# Side-chain preferences of a minibinder against Hydra ARL14 effector protein-like

The target is the ARL14 effector protein-like of Hydra vulgaris, and the sequence used here may represent a single domain of it.

Target sequence: MANSQKCSIGINLESECHLTTYTSLVGIEPFEDILEYEREIIMWRTGLSIINIKPITCLHHKHVYLKRYTTKLTQCCNPFNTHNKTIKGSLCEINLDTAKYLCSKGKFIVPGEKLCPQCRHKLAMSEESEENKLEMKLTEDNMEK

The binder is a helical miniprotein of 73 residues, starting from this sequence: QEEKDFLRFRMMFAIRQAYKKKKAKGGGSQKELFKARDELSRAFKRYQNKSYEELEKILEKVAKRLIKRIKSQ

Predicted structure:
């Protein structure tokens, strides 16, 4: 039976579940059937919630948010406002853990976005600074004034 | 704390979606989007020590208000 309903990703993002050349929903599967790491990637790229819901995914949105997501990300996302010019060279992809770290620092960055060398250096300095602040705080707690 | 970070992330997604829809119709204020992001971040910092359920209710209320503000642009 053809199913014309949007999958949970399509509902969440108000996005069609089929290519323009197809008129029916294709490849419906429960979200929990997707590999755990891939589920996290999709959640952190779409904002899909799994609380009190058994989400379903279609082949189109699974492909878009797993396989094709990064192919259109051709420039540095500039998370630290390090540069005013668009930078397209020597980009490195942000993995899931790095995206979560940046989110914990208030940035809105999704896994698969790209960083130029300058921004990667700034990220490394940010991580080092956080470690140094913790070490300095522990040292101060142990020192008698 | 990761689930609370994701909760904030989800609320920001909803706010940004409202902005994109308004922008597609020729409206929308990027200044208001940034103000909304800052307000959500402040609410998150203020209440992040609450339980997940309490924080969720607070952030949903804040996000709904911010979305209405963006739609009125």
């Amino acid at each position: 039976m053809a199913n014309s309903q949007k999958c949970s990703i399509g509902i969440n993002l108000e996005s069609e579940c089929h290519l323009t050349t197809y008129t029916s929903l294709v490849g419906i599967e429960p979200f929990e059937d997707i590999l755990e790491y891939e589920r996290e990637i999709i959640m952190w790229r779409t904002g899909l919630s799994i609380i009190n819901i058994k989400p379903i995914t279609c082949l189109h949105h699974k492909h878009v948010y797993l396989k094709r997501y990064t192919t259109k990300l051709t420039q540095c996302c500039n998370p630290f406002n390090t540069h005013n010019k668009t930078i397209k060279g020597s980009l490195c992809e942000i993995n899931l853990d790095t995206a979560k770290y940046l989110c914990s620092k208030g940035k809105f960055i999704v896994p698969g976005e790209k960083l130029c060398p300058q921004c990667r250096h700034k990220l490394a300095m940010s991580e080092e600074s956080e470690e140094n602040k913790l070490e300095m705080k522990l040292t101060e707690d142990n020192m008698e004034k | 704390q990761e689930e609370k970070d994701f909760l904030r992330f989800r609320m920001m997604f909803a706010i940004r979606q409202a902005y994109k829809k308004k922008k597609a119709k020729g409206g929308g204020s990027q200044k208001e989007l940034f103000k909304a992001r800052d307000e959500l971040s402040r609410a998150f910092k203020r209440y992040q020590n609450k339980s997940y359920e309490e924080l969720e209710k607070i952030l949903e209320k804040v996000a709904k208000r911010l979305i209405k503000r963006i739609k009125s642009q």

The site is formed mainly by two stretches of the target, Met43 to Ile51 and Lys100 to Glu113, each running from a helix into a loop. They offer nonpolar side chains, exposed backbone and some charged groups, which the starting design meets chiefly with its first helix. All structures and outcomes described here are computed predictions, and none has been measured. Each variant is made from the best design so far, called the incumbent, and is compared with it.

(1) The first variant carries E2A, D5E and Y52F. In helix 1 of the binder, Glu2 forms a salt bridge with target Lys100 while lying near the like-charged Glu40, and Asp5 rests on target Ser104. Tyr52, in helix 3, touches target Ile51. The variant is expected to be a weaker binder than the starting design. It cannot be placed reliably on the target, so loss of the salt bridge is only one possible cause.

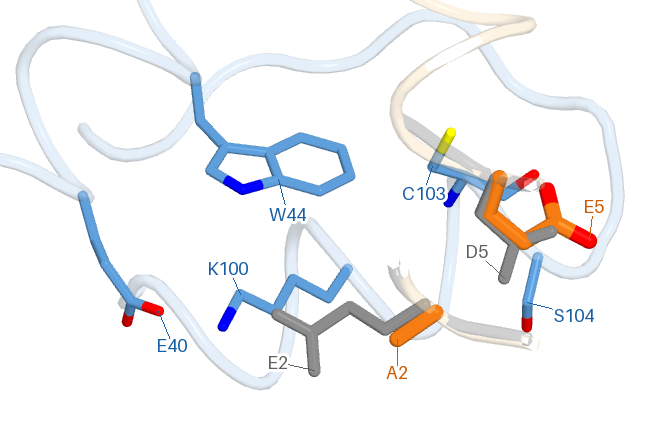
E2A and D5E near target Glu40, Lys100 and Ser104, with old side chains in gray, new ones in orange and target residues in blue. Throughout, dashed lines are the polar contacts of just the one model drawn; the text follows the consensus of the predictions, so the two can differ.

(2) D5S shortens the residue on target Ser104, and F13W enlarges the helix 1 ring that lies against target Thr46 and Phe108. A weaker binder is expected. No dependable pose emerges, but the indole may be too bulky for the space that phenylalanine occupies.

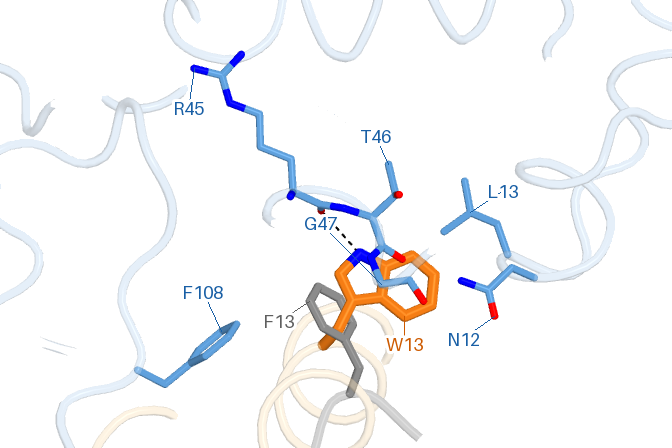
F13W beside target Thr46 and Phe108.

(3) F6I, R8N and M12K all fall in helix 1. Phe6 covers target Met43, Trp44 and Gly47, Arg8 hydrogen-bonds to the backbone of target Gly106, and Met12 touches target Phe108. This combination is expected to bind more weakly. Its placement is uncertain, and the lost ring, the shortened hydrogen-bond donor and the new charge beside an aromatic surface could each contribute.

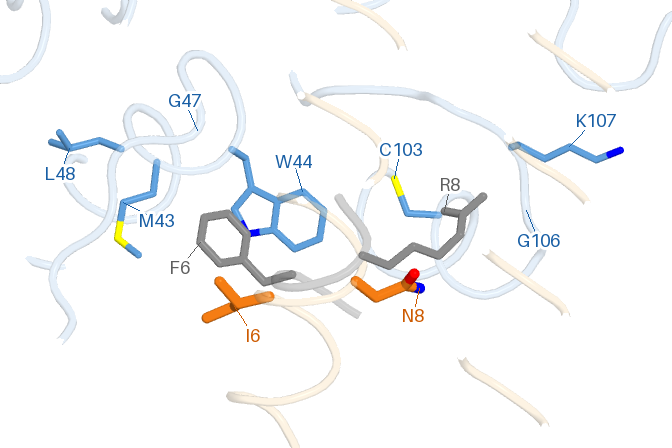
F6I and R8N with target Met43, Trp44, Gly47 and Gly106.

(4) E2V, D5L and F13Y alter, respectively, the salt bridge to target Lys100, the contact with Ser104 and the ring against Thr46 and Phe108. The result is expected to be a weaker binder. Without a trustworthy pose the cause stays open, although tyrosine, like tryptophan, adds bulk at binder position 13.

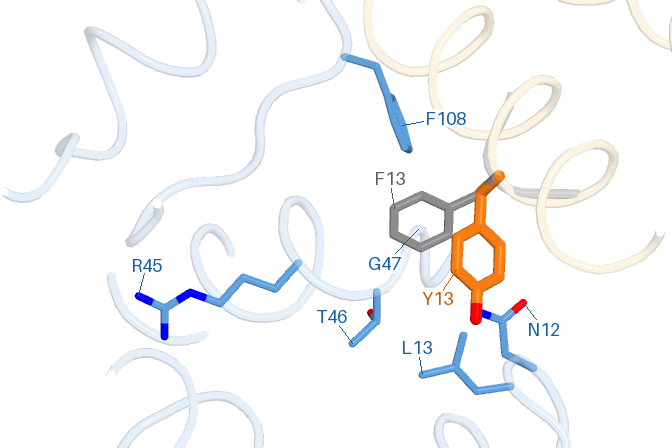
F13Y beside target Thr46, Gly47 and Phe108.

(5) The next variant combines F13L, Q17R and Q30G. Binder Phe13 lies on target Thr46 and Phe108, Gln17 only grazes the target's Leu13, and Gln30 in helix 2 has no lasting contact. It is expected to be a much stronger binder and becomes the incumbent, carrying all three mutations forward. The new leucine keeps both of the ring's partners, while Arg17 lies against target Leu13 and hydrogen-bonds to the Thr46 backbone. Binder Arg16 gains a salt bridge to target Glu113, although Glu2, Asp5 and Lys21 lose some packing. A smaller side chain at 13 may let the helix settle while the longer one at 17 reaches the target backbone, but their effects cannot be separated.

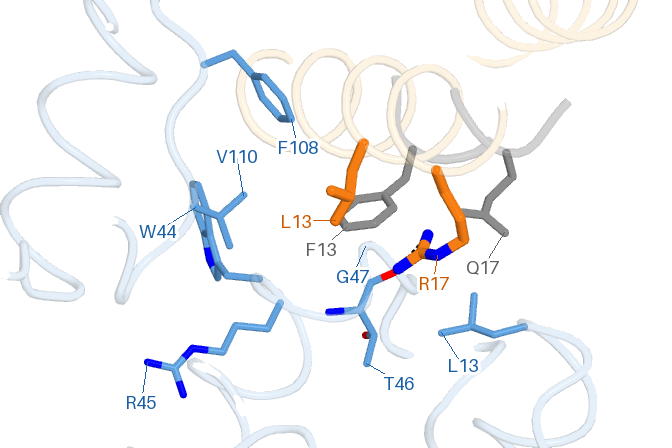
F13L and Q17R with target Leu13, Thr46 and Phe108.

(6) F9Q replaces a ring set among target Trp44, Cys103, Phe108 and Val110, and K21M removes a salt bridge to target Glu14. Relative to the new incumbent, a much weaker binder is expected. The complex is poorly defined, plausibly because a polar amide cannot fill the place of a ring in this hydrophobic patch, though the lost charge may also matter.

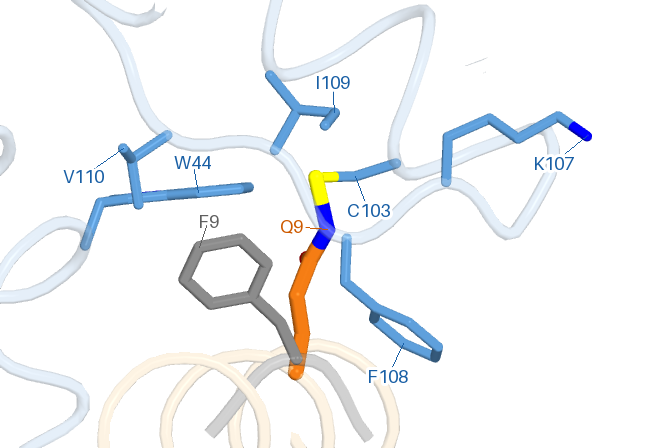
F9Q among target Trp44, Cys103, Phe108 and Val110.

(7) R8K changes the residue that hydrogen-bonds to the backbone of target Gly106 and Lys107, and L13E changes the binder leucine on target Thr46 and Phe108. The pair is expected to make a far weaker binder. No reliable arrangement is found. Burying a carboxylate against a ring is probably costly, and lysine cannot reproduce the hydrogen-bonding geometry of arginine.

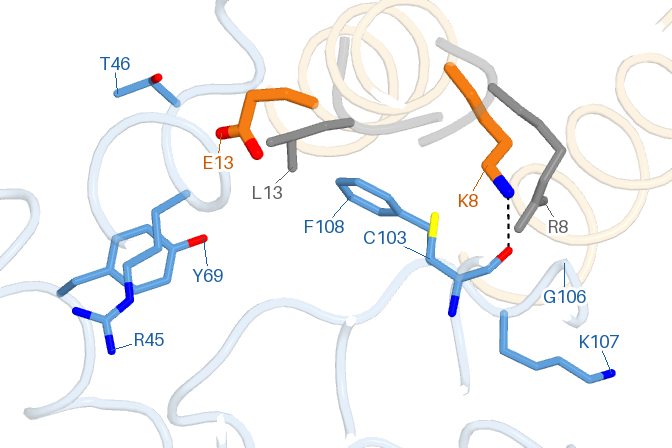
L13E and R8K with target Thr46, Gly106, Lys107 and Phe108.

(8) R10H, R16Y and R17N replace three arginines of helix 1. Arg10 touches target Gly47, Arg16 engages target Phe108 and Glu113, and Arg17 meets target Leu13 and the Thr46 backbone. Binding is expected to be much weaker. The new contacts cannot be assigned, but none of the replacements has the reach or full charge of arginine, which the polar interactions probably need.

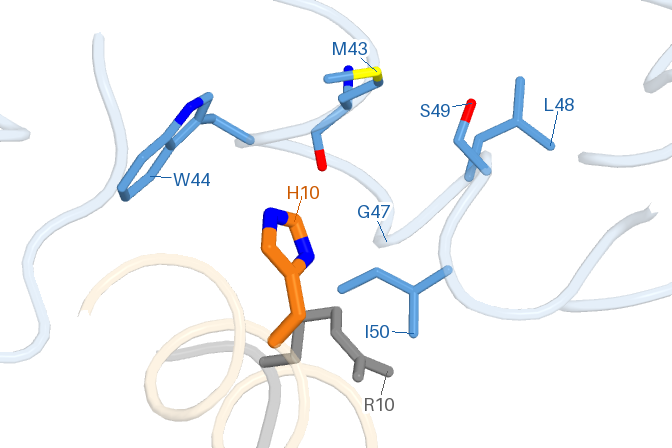
R10H near target Gly47, Leu48 and Ser49.

(9) R10I and M12E affect the binder residues lying on target Gly47 and Phe108, respectively. This variant is also expected to be a much weaker binder. Both new side chains keep those partners, but the binder shifts and its Asp5 returns to target Ser104. Contact alone is evidently not enough: glutamate likely suits an aromatic surface less well than methionine, and isoleucine offers no side-chain hydrogen bond to the loop.

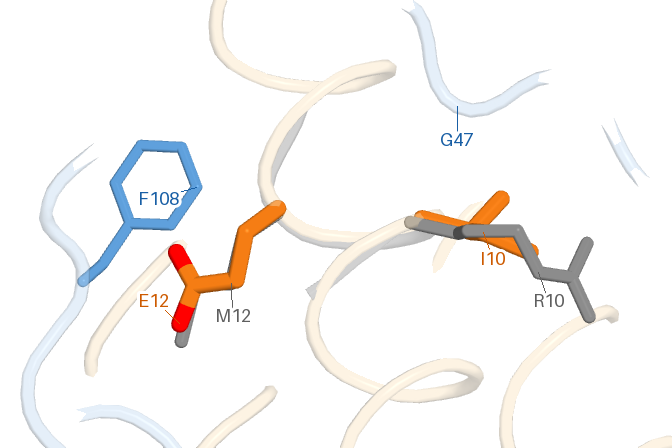
R10I and M12E with target Gly47 and Phe108.

(10) R8Y, F9N and R16D change the binder's hydrogen-bond donor at target Gly106 and Lys107, its ring in the hydrophobic patch, and its partner for target Glu113. The expectation is a far weaker binder. Tyr8 still bonds to the Gly106 backbone and Asn9 bonds to that of Trp44, while binder Glu2, Asp5 and Ser41 gain contacts. However, Asn9 no longer reaches target Cys103, Phe108 or Val110, and Asp16 touches Phe108 without a salt bridge. The added contacts apparently do not repay the lost hydrophobic burial and charge pairing.

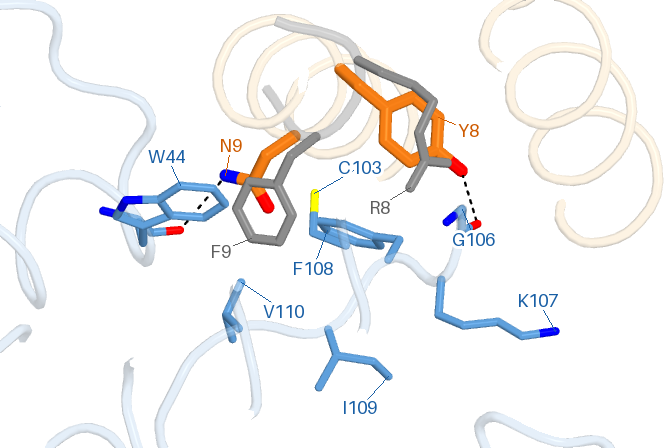
F9N and R8Y with target Trp44, Cys103, Gly106 and Phe108.

(11) E2M, F6L and R16N are made together. In the incumbent, Glu2 only brushes target Lys100, Phe6 lies on target Met43 and Trp44, and Arg16 contacts target Phe108 and Glu113. The variant is expected to be a much weaker binder. It has no settled pose, and the changes at 6 and 16 seem the likelier causes because Glu2 has little contact to lose.

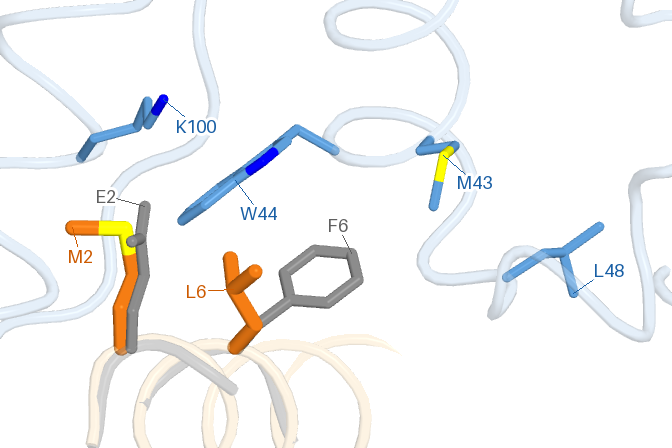
F6L and E2M near target Met43, Trp44 and Lys100.

(12) R37Q and S41N lie in helix 2, and K57E in helix 3. Arg37 leans on target Phe108, whereas Ser41 and Lys57 make no persistent contact. This variant is expected to be a stronger binder, and its three mutations pass into the incumbent. Asn41 meets target Gly106 and hydrogen-bonds to its backbone, while Gln37 only skims Phe108. Binder Asp5 and Phe6 pick up target Ser104 and Leu48, respectively. The extra reach of asparagine plausibly anchors helix 2, although no variant tests it alone.

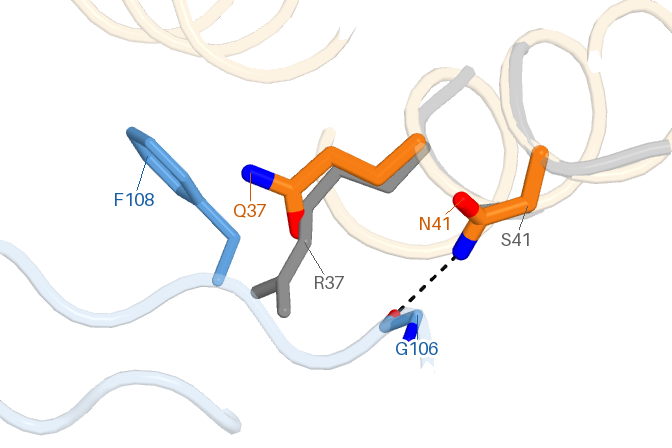
R37Q and S41N beside target Gly106 and Phe108.

(13) F9M, R10D and Y19F follow. Binder Phe9 now contacts target Trp44, Cys103, Phe108, Ile109 and Val110, Arg10 hydrogen-bonds to the target's Gly47 backbone, and Tyr19 has no regular partner. A far weaker binder is expected. The pose is unresolved, but flexible methionine may fill the patch less well than a flat ring, and aspartate cannot donate the hydrogen bond.

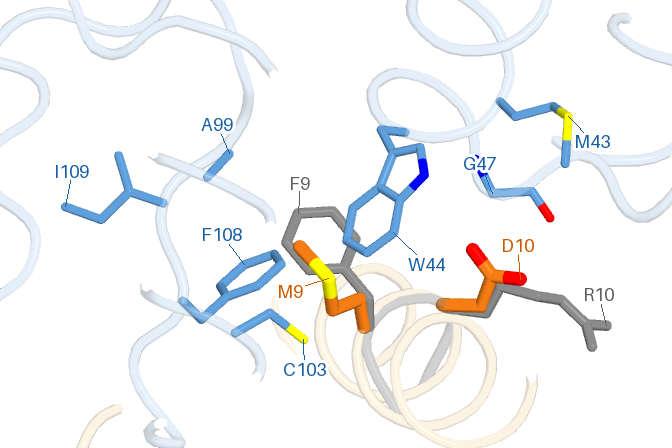
F9M and R10D with target Trp44, Gly47, Cys103 and Phe108.

(14) E2D shortens the residue paired with target Lys100, F6L removes the ring on target Met43, Trp44, Gly47 and Leu48, and R16E reverses the charge facing target Glu113. Together they are expected to give a much weaker binder. Repulsion from Glu113 and poorer coverage of Trp44 are reasonable explanations, though there is no credible pose to check them against.

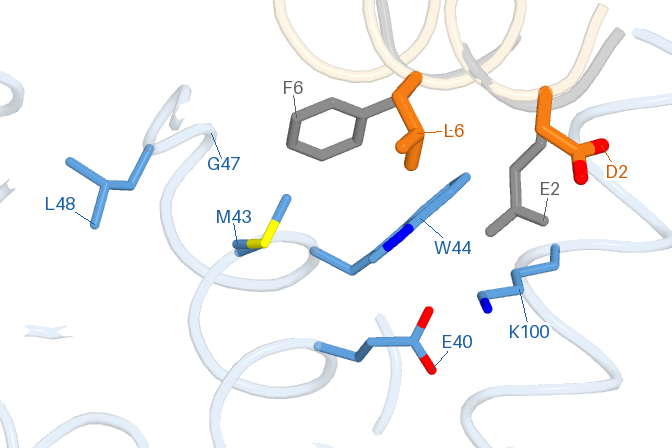
F6L and E2D near target Met43, Trp44, Leu48 and Lys100.

(15) F6T, R16F and Y19M alter the binder ring over target Met43 and Trp44, the arginine at target Phe108 and Glu113, and a tyrosine without stable contact. This design, too, is expected to be a much weaker binder. Its position on the target is unclear. Threonine probably covers too little surface, and phenylalanine at 16 cannot supply the salt bridge.

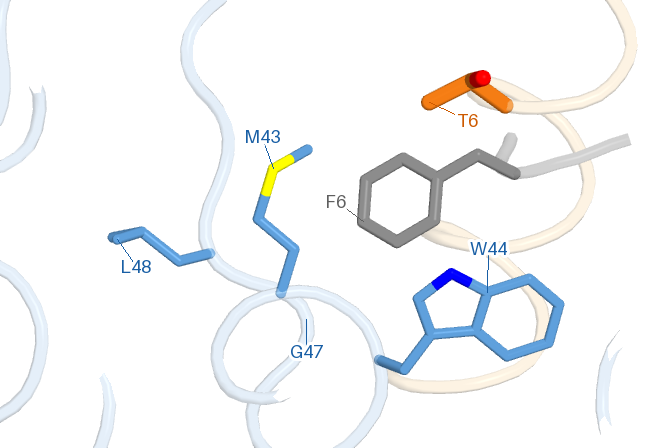
F6T beside target Met43, Trp44, Gly47 and Leu48.

(16) D5Y changes the helix 1 residue on target Ser104, and R42E reverses a helix 2 charge that has no consistent target contact. The variant is expected to be a stronger binder and replaces the incumbent. Tyr5 still rests on Ser104, Glu42 gains no partner, and binder Phe6 loses target Leu48. These contacts do not explain the gain, which could come from either mutation.

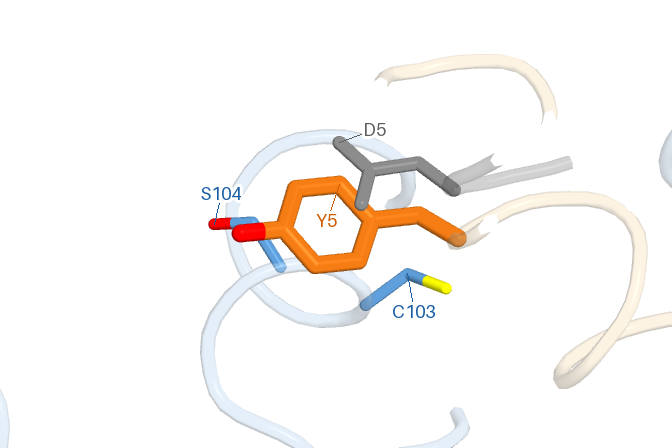
D5Y beside target Cys103 and Ser104.

Variant 16 is the best design overall and is expected to be a much stronger binder than the starting design. It carries D5Y, F13L, Q17R, Q30G, R37Q, S41N, R42E and K57E.

Final sequence: QEEKYFLRFRMMLAIRRAYKKKKAKGGGSGKELFKAQDELNEAFKRYQNKSYEELEEILEKVAKRLIKRIKSQ

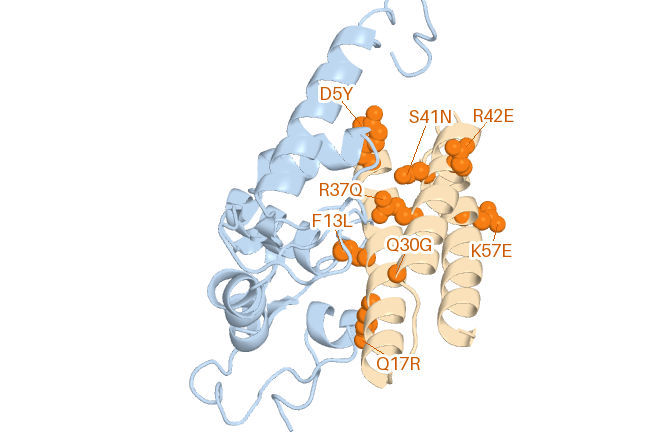
The final complex, with the target in pale blue, the binder in pale orange and side chains that differ from the start as orange spheres.

The final interface is predicted with confidence. Helix 1 still dominates, with Arg8 now bonding to the backbone of target Cys103. Binder Arg8, Phe9, Met12, Gln37 and Asn41 surround target Phe108. Farther out, binder Phe34 touches target Pro79 and Asn81, and Tyr52 touches target Ile51.

The predictions favor a nonpolar face on helix 1: phenylalanine at 9 among target Trp44, Phe108 and Val110, phenylalanine at 6 over Met43 and Trp44, methionine at 12 on Phe108, and leucine at 13 against Thr46. Around this face they favor arginine at 16 for target Glu113, arginines at 8, 10 and 17 that can reach the target backbone, and asparagine at 41 beside Gly106. Tyrosine is accommodated at 5. They disfavor polar or smaller replacements for the rings at 6 and 9, charges at 12 or 13, enlarged rings at 13, and loss of the positive charge at 16. Because every variant combines mutations, each of these preferences is an inference from groups of changes.